# Nanobody variants against a phage gp6-like head-tail connector protein

The starting design is a nanobody (VHH) that sits against its target with all three CDR loops and a patch of framework. The target is a phage gp6-like head-tail connector protein from Micrococcales. All structures and changes in binding described here are computed predictions, and none has been checked by experiment.

Target sequence: MGDIRLLSLTIRLNDEECRTMVAMHIPEPGPLPLDKITADLRRLAGDLADRFTGVATVAQDSDTGVVEGADVVPTAQGAVRVWWMHSAEDIIVGVGDAPGWELPRTAASVEVVRAILDAAAAGLVEVGKGRGITTYRVRTPDGEAREDTHEGFLGVLLTMPWKARLRWENATPFAAGLTHN

Starting nanobody: EVQLVESGGGLVQPGGSLRLSCAASRFDFGLYRMYWVRQAPGKGLEWVSEISPFGKLIKYPDSVKGRFTISRDNAKNTLYLQMNSLRPEDTAVYYCAAVRGELDGGKIVRTNYRGQGTLVTVSS

This is the structural model for those sequences.
């Protein structure tokens, strides 16, 4: 019976049936809750578009109402991008090209997103570069140190498991005068 | 190019145990949310387990909760499913799947990969 069903789906292939078959093979997260967390993250992104006019691009996107996200890309060279995505399951926030930090869907996590964004905008990010590796160290006012690393394929091969000698520089603020002491 | 390869299936008696593995290659495994799904003969796909990229969020449906354990080893690019207290209704082809969302140029891009499956038969 299973084999016949798979052959039946294959025989009836069209664009809609192909997409339906792929969707049915992988469970999807539930729809994004229209809750206070979603409202707060949307408001944060909206506020940033006004705040960073002329110094950063703030783009929002939604994938079928299941995942939403925002991408804050500064224009100043040496400034560090901030992004986040969220779904019914979690919030992910990151800097630069690193994978990001996985957070539960809570009001405290929204404040972490805000703190990371404010730190990056103020240039409170150290960027360590090595062969095929970029590490970001974010300093937020709550004193928590957050570190994240992007490793390209070659970086994984050459430096795993242990050390790259990193050259560290402070990130540039999004605009002059946004430096946090 | 990208591959997810399941192994560890086989024939086991009710009450027995099996450990499935899913070896991933040629993509950044540690950035993907991973799933186990299964398809019993004559049935549709059933979600079996889910684990977030860093392993902090793990979910099971009631049908397997307490009996199945998902885990991952990002250093080895391998996903696991420990199945205990197996029942005849657990008989199915088991698939692993990988899902990732990322922002590229301000747009969410979702990538999905799926393995070919491994057969688990629970029978006396």
């Amino acid at each position: 019976m299973g084999d016949i069903r798979l052959l039946s789906l294959t025989i009836r292939l069209n664009d809609e049936e192909c997409r339906t078959m792929v969707a049915m093979h992988i469970p999807e997260p539930g729809p994004l809750p229209l809750d206070k967390i979603t409202a707060d993250l949307r408001r944060l992104a909206g506020d940033l578009a006004d705040r960073f006019t002329g110094v950063a691009t703030v783009a929002q996107d939604s994938d079928t109402g299941v995942v939403e996200g925002a991408d804050v890309v500064p224009t100043a060279q040496g400034a560090v991008r901030v992004w986040w995505m969220h779904s019914a399951e979690d919030i992910i926030v990151g800097v630069g090209d690193a994978p990001g930090w996985e957070l539960p869907r809570t009001a405290a996590s929204v404040e972490v997103v805000r703190a990371i964004l404010d730190a990056a905008a103020a240039g409170l990010v150290e960027v360590g570069k090595g062969r095929g590796i970029t590490t970001y160290r974010v300093r937020t006012p709550d004193g928590e140190a957050r570190e994240d690393t992007h490793e390209g394929f070659l970086g994984v091969l050459l430096t795993m498991p242990w050390k790259a000698r990193l050259r560290w520089e402070n990130a540039t603020p999004f605009a002059a005068g946004l430096t946090h002491n | 190019e990208v591959q997810l390869v399941e192994s560890g299936g086989g024939l086991v008696q009710p009450g027995g145990s099996l450990r499935l593995s899913c070896a991933a290659s040629r993509f950044d495994f540690g950035l993907y949310r991973m799933y186990w799904v299964r398809q019993a003969p004559g049935k549709g796909l059933e979600w079996v387990s889910e684990i977030s990229p860093f392993g902090k969020l793990i979910k099971y449906p009631d049908s397997v909760k307490g009996r199945f354990t998902i885990s991952r080893d990002n250093a080895k690019n391998t996903l696991y499913l420990q199945m205990n207290s197996l029942r005849p209704e657990d008989t199915a082809v088991y698939y692993c799947a990988a899902v990732r969302g990322e922002l590229d140029g301000g747009k969410i891009v979702r990538t999905n990969y799926r393995g070919q499956g491994t057969l688990v038969t629970v029978s006396s």

Residues are numbered sequentially along each chain, not by an antibody scheme. The site is largely acidic, with nonpolar patches among the charges. On one side, binder L31 in CDR1 and F54 in CDR2 rest on target P99, and binder S52 hydrogen-bonds to target E102. Binder R33 and K59 form salt bridges with target D90 and E89, respectively, while binder E50 brings a like charge close to E89.

On the other side, CDR3 lies along the target's strands. Binder L103 covers target A70, D71 and M85, binder I108 settles around target D61 and V67, and binder R110 pairs with target E28 and D63. Binder Y35, L45, W47, A97 and V99 meet the target stretch from M24 to P27. This is the first working design, and each trial makes its substitutions in the working design of the moment and is compared with it.

1. L57->F is predicted to boost binding. The leucine in CDR2 only grazes target E89 and E102, whereas the phenylalanine lies against target D90, E102, L103 and P104. The nanobody shifts, and binder F54 gains a backbone hydrogen bond to target E102. The ring probably fills space that leucine leaves open, covering the nonpolar leucine and proline of the target along with the carbon portions of the nearby acids. F57 enters the working design.

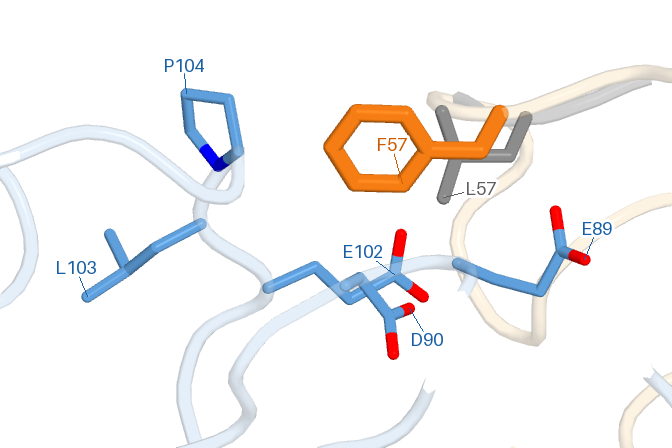
Binder L57->F beside target E89, D90, E102, L103 and P104, with the old side chain in gray, the new one in orange and target residues in blue. Throughout, dashed lines are the polar contacts of just the one model drawn; the description keeps to bonds found in a majority of the models.

2. With L31->M/I108->W, the nanobody is expected to be a far weaker binder. Beforehand, binder L31 touches target P99, while binder I108 makes a backbone hydrogen bond to target D61 and fits among D61, S62, D63, V67 and E68. The variant cannot be placed reliably on the target, so there are no new contacts to interpret. An indole may be too bulky for the isoleucine's seat, but the methionine could also be responsible. Neither substitution is kept.

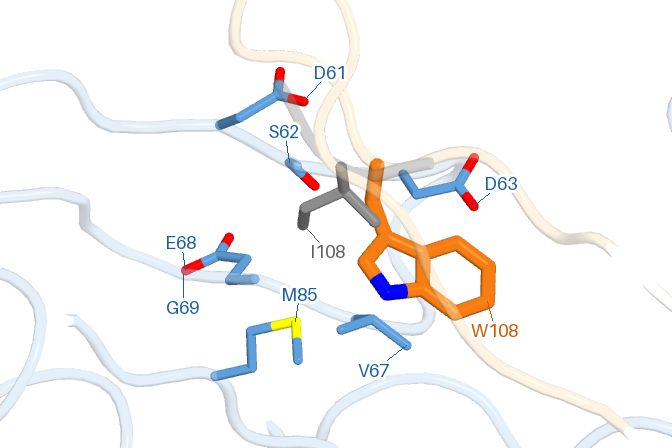
Binder I108->W, with the variant laid onto the earlier design's pose, near target D61, S62, D63, V67, E68, G69 and M85.

3. L31->Y/F54->G makes the modelled interaction much stronger. Where leucine meets only target P99, tyrosine spreads over A98 and P99 and hydrogen-bonds to target H150 and the backbone of D97. Glycine at binder 54 gives up the ring's contact with target P99 and E102 but retains the backbone hydrogen bond to E102. As the pose adjusts, binder K56 gains its own backbone bond to E102, binder L103 reaches target G69, and binder I108 draws away from target S62 and D63. Tyrosine seems well suited to a nonpolar patch edged with polar partners, and glycine may let CDR2 settle closer, although this trial cannot divide the credit. Both are carried forward.

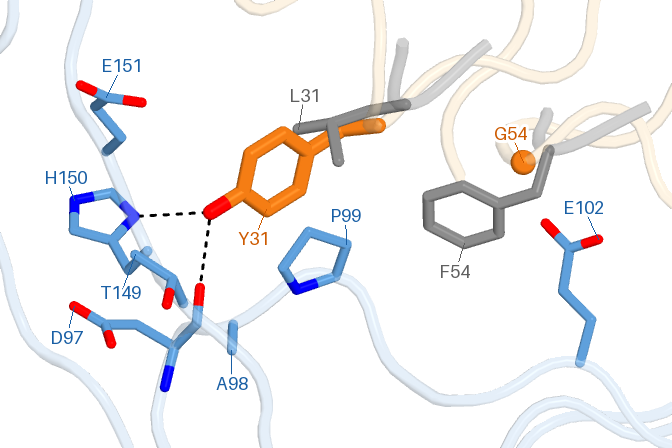
Binder L31->Y/F54->G with target D97, A98, P99, E102 and the stretch from T149 to E151.

4. The K107->R/T111->V variant is predicted to bind more weakly. Binder K107 leans on target D61, which the arginine merely brushes, and neither threonine nor valine at binder 111 makes lasting contact with the target. The pose moves, bringing binder Y35 onto target P27 and binder I108 onto target D63 while separating binder L103 from target G69. The loss could reflect the looser contact at 107, or a change in the shape of CDR3 once the threonine hydroxyl is gone. The working design stays as it is.

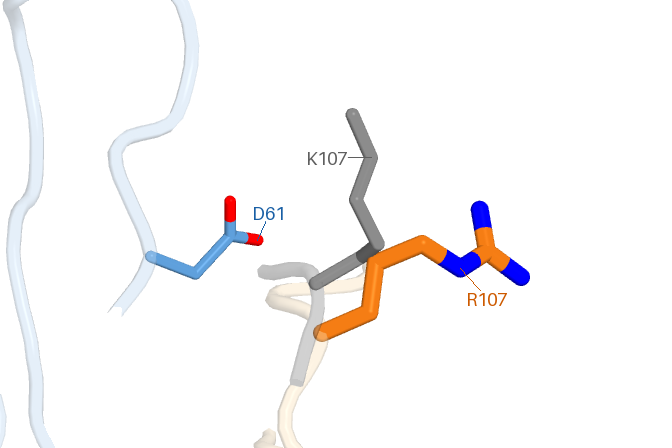
Binder K107->R next to target D61.

5. L103->F gives a nanobody that is predicted to bind more tightly. The binder's leucine contacts target G69, A70, D71 and M85 and makes a backbone hydrogen bond to target R81. Phenylalanine keeps only the stretch from G69 to D71, while binder I108 takes up the contact with target M85. The contacts alone do not explain the gain. One plausible reading is that glycine and alanine leave a flat, exposed piece of strand, which a planar ring covers better than a branched side chain. F103 is retained.

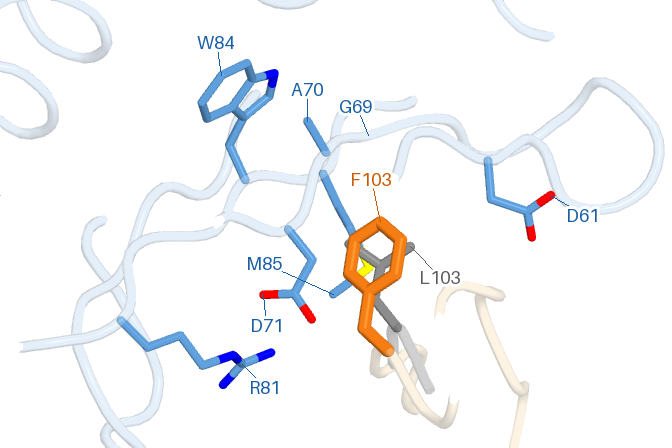
Binder L103->F among target D61, G69, A70, D71, R81, W84 and M85.

6. K56->S leaves predicted binding about the same. The lysine lies against target E102 and hydrogen-bonds with it through main-chain atoms. Serine also lies against E102, preserves the bond made by the binder's backbone, and trades a bond to the glutamate's backbone for one to its side chain. This suggests that the placement of the main chain matters more here than a positive charge, even beside an acid. The working design keeps K56.

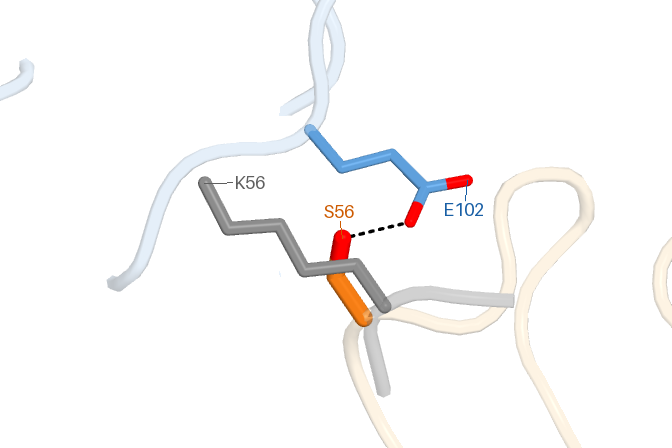
Binder K56->S alongside target E102.

7. Y31->N is predicted to diminish binding sharply. Asparagine still touches target P99, but it loses target A98 and the hydrogen bonds to H150 and the D97 backbone. The effect spreads into CDR2 as the pose changes: binder P53 leaves target I92, and binder K56 loses its packing and a backbone bond with target E102. Asparagine can form hydrogen bonds, but it appears too short to reach the tyrosine's partners and has no ring to lay over the loop. This single substitution shows that the tyrosine matters in its own right in the model, and Y31 stays.

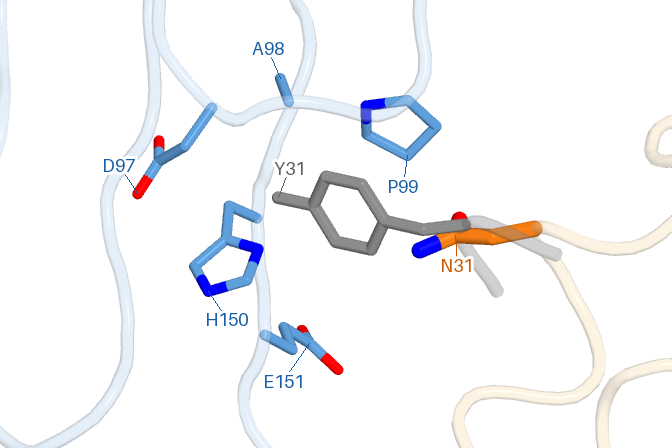
Binder Y31->N with target D97, A98, P99, H150 and E151.

8. K107->R on its own makes no appreciable difference to the modelled interaction. The pose shifts, but arginine rests against target D61 as lysine does, so either long, basic side chain seems acceptable. That points to T111->V, or to the combination, as the source of the loss in trial 4, with the caution that the working design has since acquired F103. K107 remains in place.

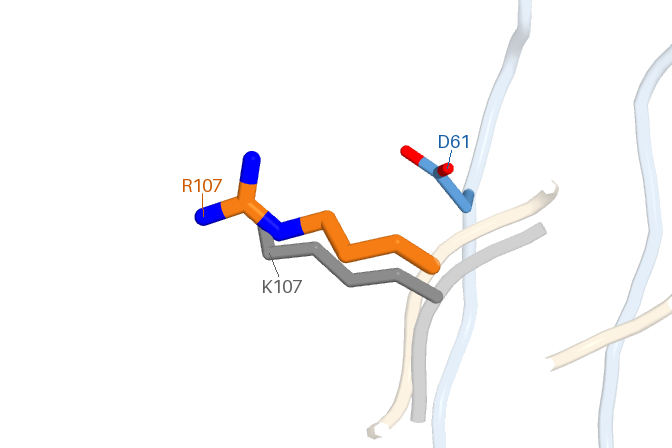
Binder K107->R and the neighbouring target residue D61.

9. F57->P/Y113->H is inferior by the score. Proline at binder 57 has no stable contact with the target, so the ring's packing against target D90, E102, L103 and P104 disappears. Histidine at binder 113 loses the tyrosine's glancing contact with target I26. In the altered pose, binder P53 also comes off target I92, and binder K56 loses its hydrogen bonds to target E102. Proline is the likelier cause, since it removes a well-seated ring and constrains the CDR2 backbone, but the two substitutions are not tested apart. Both are dropped.

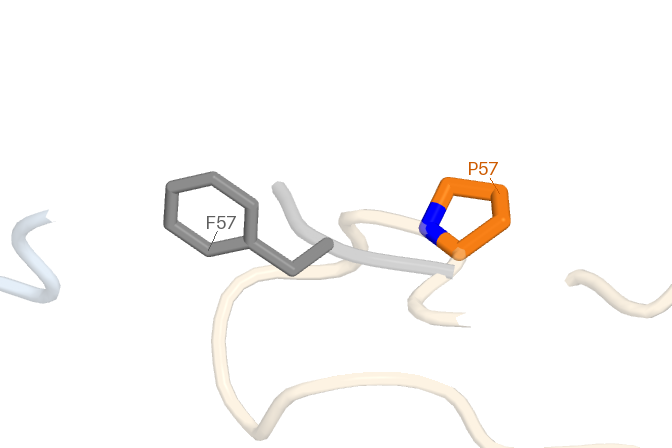
Binder F57->P, with the old binder laid onto the new pose and no target residue close enough to be drawn.

10. With F57->Y, the modelled interaction gets weaker. Tyrosine meets the same target residues as phenylalanine, namely D90, E102, L103 and P104, so the contacts offer no direct explanation. The only chemical difference is a hydroxyl, which may have to shed water without finding a compensating hydrogen bond. An aromatic ring evidently does not guarantee a good fit at this position, and the working design holds on to F57.

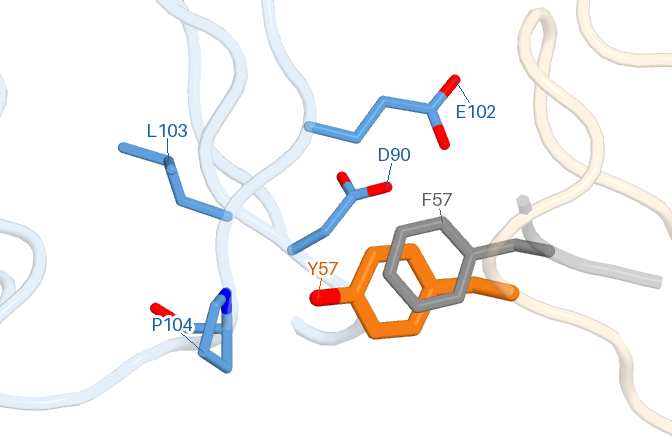
Binder F57->Y against target D90, E102, L103 and P104.

11. The P53->R variant is expected to be a weaker binder. Proline makes a nonpolar contact with target I92. Arginine gives that up, instead lying along target E102, making a backbone hydrogen bond to it, and hydrogen-bonding to the backbone of target P99. These look like attractive contacts on an acidic surface, yet they apparently do not repay the loss of the isoleucine contact or of the rigidity that proline lends CDR2. The substitution is not adopted.

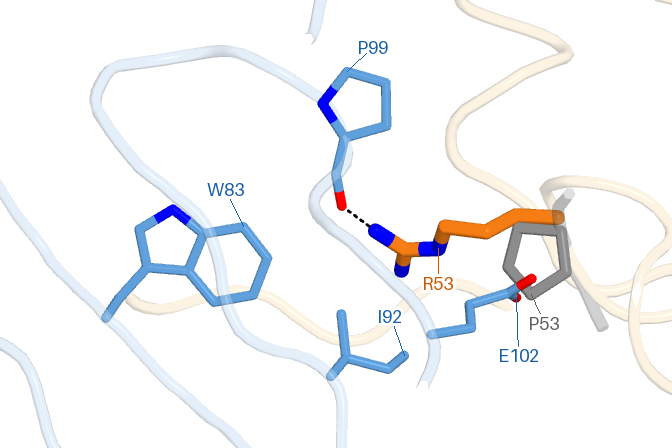
Binder P53->R near target W83, I92, P99 and E102.

12. R110->S is about level with the working design by the score. At this stage binder R110 forms a salt bridge with target D63, which serine loses, leaving only marginal contact with target L9, T10 and I11. The bridge therefore seems to contribute little net benefit, as often happens when the attraction between charges is offset by the cost of desolvating them and ordering a long side chain. With no gain from serine, R110 is kept.

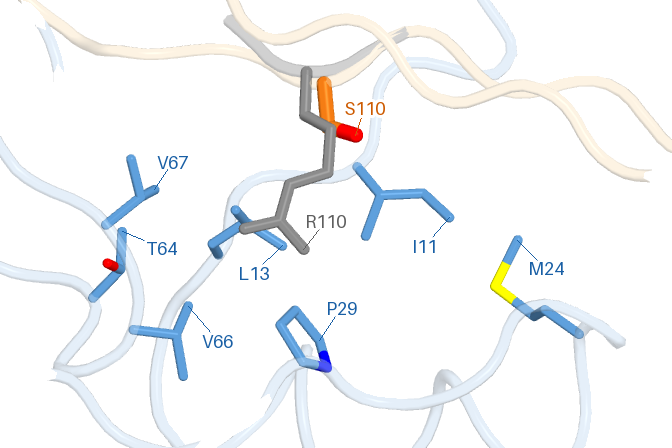
Binder R110->S with target I11, L13, M24, P29, T64, V66 and V67.

13. P53->Q is predicted to diminish binding. Glutamine loses the proline's contact with target I92 and makes a backbone hydrogen bond to target E102 as the nanobody repositions. The exchange resembles that of trial 11 but involves a neutral side chain, so arginine's charge is unlikely to be the whole explanation there. Both results fit a need for proline's compact nonpolar ring, its restraint of the loop, or both. P53 stays.

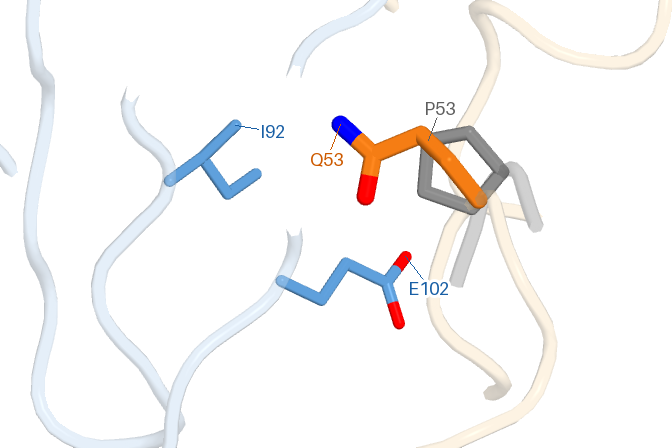
Binder P53->Q beside target I92 and E102.

14. A nanobody carrying G106->V/R110->W is predicted to bind more weakly. Binder G106 skims target A59, Q60 and D61, and valine does no more than skim A59 and Q60. Tryptophan at binder 110 replaces the salt bridge to target D63 with a hydrogen bond and presses against target V67. The pose changes, with binder F103 gaining target D61, binder I108 losing target V67 and binder N112 losing target I26. The indole may displace I108 from V67, or valine may strain a turn that glycine takes easily, and the trial cannot distinguish these. The pair is set aside.

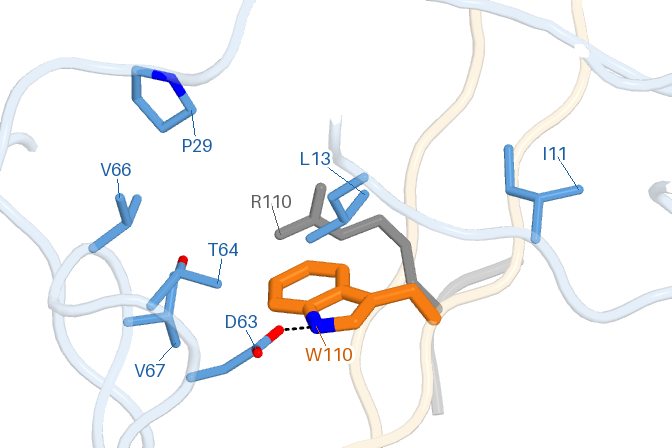
Binder R110->W among target I11, L13, P29, D63, T64, V66 and V67.

15. After G106->A, predicted binding is essentially unchanged. Like glycine, alanine stays at the fringe of target A59, Q60 and D61, and binder F103 picks up a contact with target D61 without evident benefit. There seems to be room for a methyl group here, though that does not tell us whether the branched valine of trial 14 is tolerated. The working design retains G106.

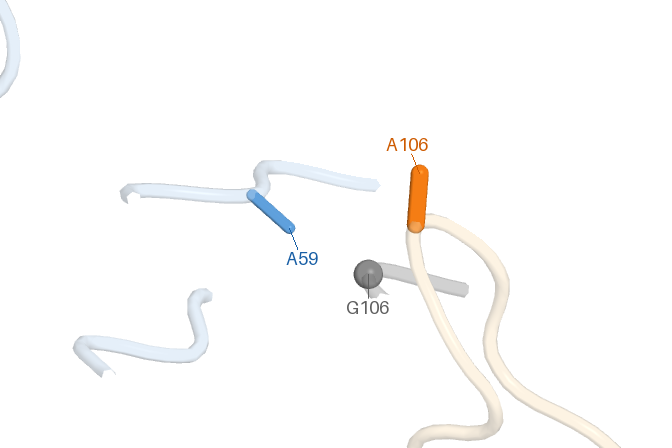
Binder G106->A next to target A59.

The best design of the series is the one reached in trial 5, which carries L31->Y/F54->G/L57->F/L103->F. It is far superior to the starting design by the score, and its interface is predicted with confidence.

Final nanobody: EVQLVESGGGLVQPGGSLRLSCAASRFDFGYYRMYWVRQAPGKGLEWVSEISPGGKFIKYPDSVKGRFTISRDNAKNTLYLQMNSLRPEDTAVYYCAAVRGEFDGGKIVRTNYRGQGTLVTVSS

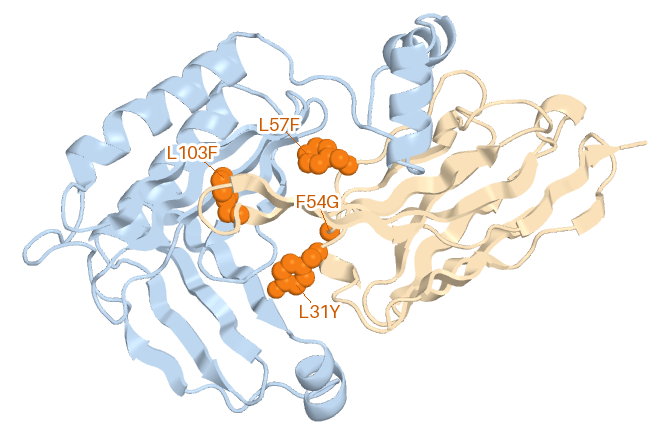
The whole final complex, with the target in pale blue, the binder in pale orange and the side chains that differ from the start as orange spheres.

Despite the acidity of this site, the predictions favor well-fitted rings and backbone hydrogen bonds over added positive charge. At binder 31 they favor tyrosine, which covers target A98 and P99 while reaching D97 and H150. At binder 57 they favor phenylalanine against target D90 and the stretch from E102 to P104, ahead of both leucine and tyrosine. At binder 103 they prefer phenylalanine to leucine over target G69 to D71. In CDR2, the preferred arrangement has P53 on target I92, with binder S52, G54 and K56 hydrogen-bonding to target E102, although the glycine is only introduced together with Y31.

The modelled interface also rests on binder I108, seated around target D61, V67 and M85, and on the salt bridges from binder R33 and K59 to target D90 and E89, none of which is varied alone. There is more latitude elsewhere in the binder, where serine at 56 or 110, alanine at 106 and arginine at 107 each make little predicted difference.

The predictions argue against a short polar residue at binder 31, a long polar residue at 53 and a hydroxyl on the ring at 57. Tryptophan at 108 or 110, proline at 57 and valine at 106 or 111 also deserve caution, but less certainly, because each appears only as half of an unfavorable pair.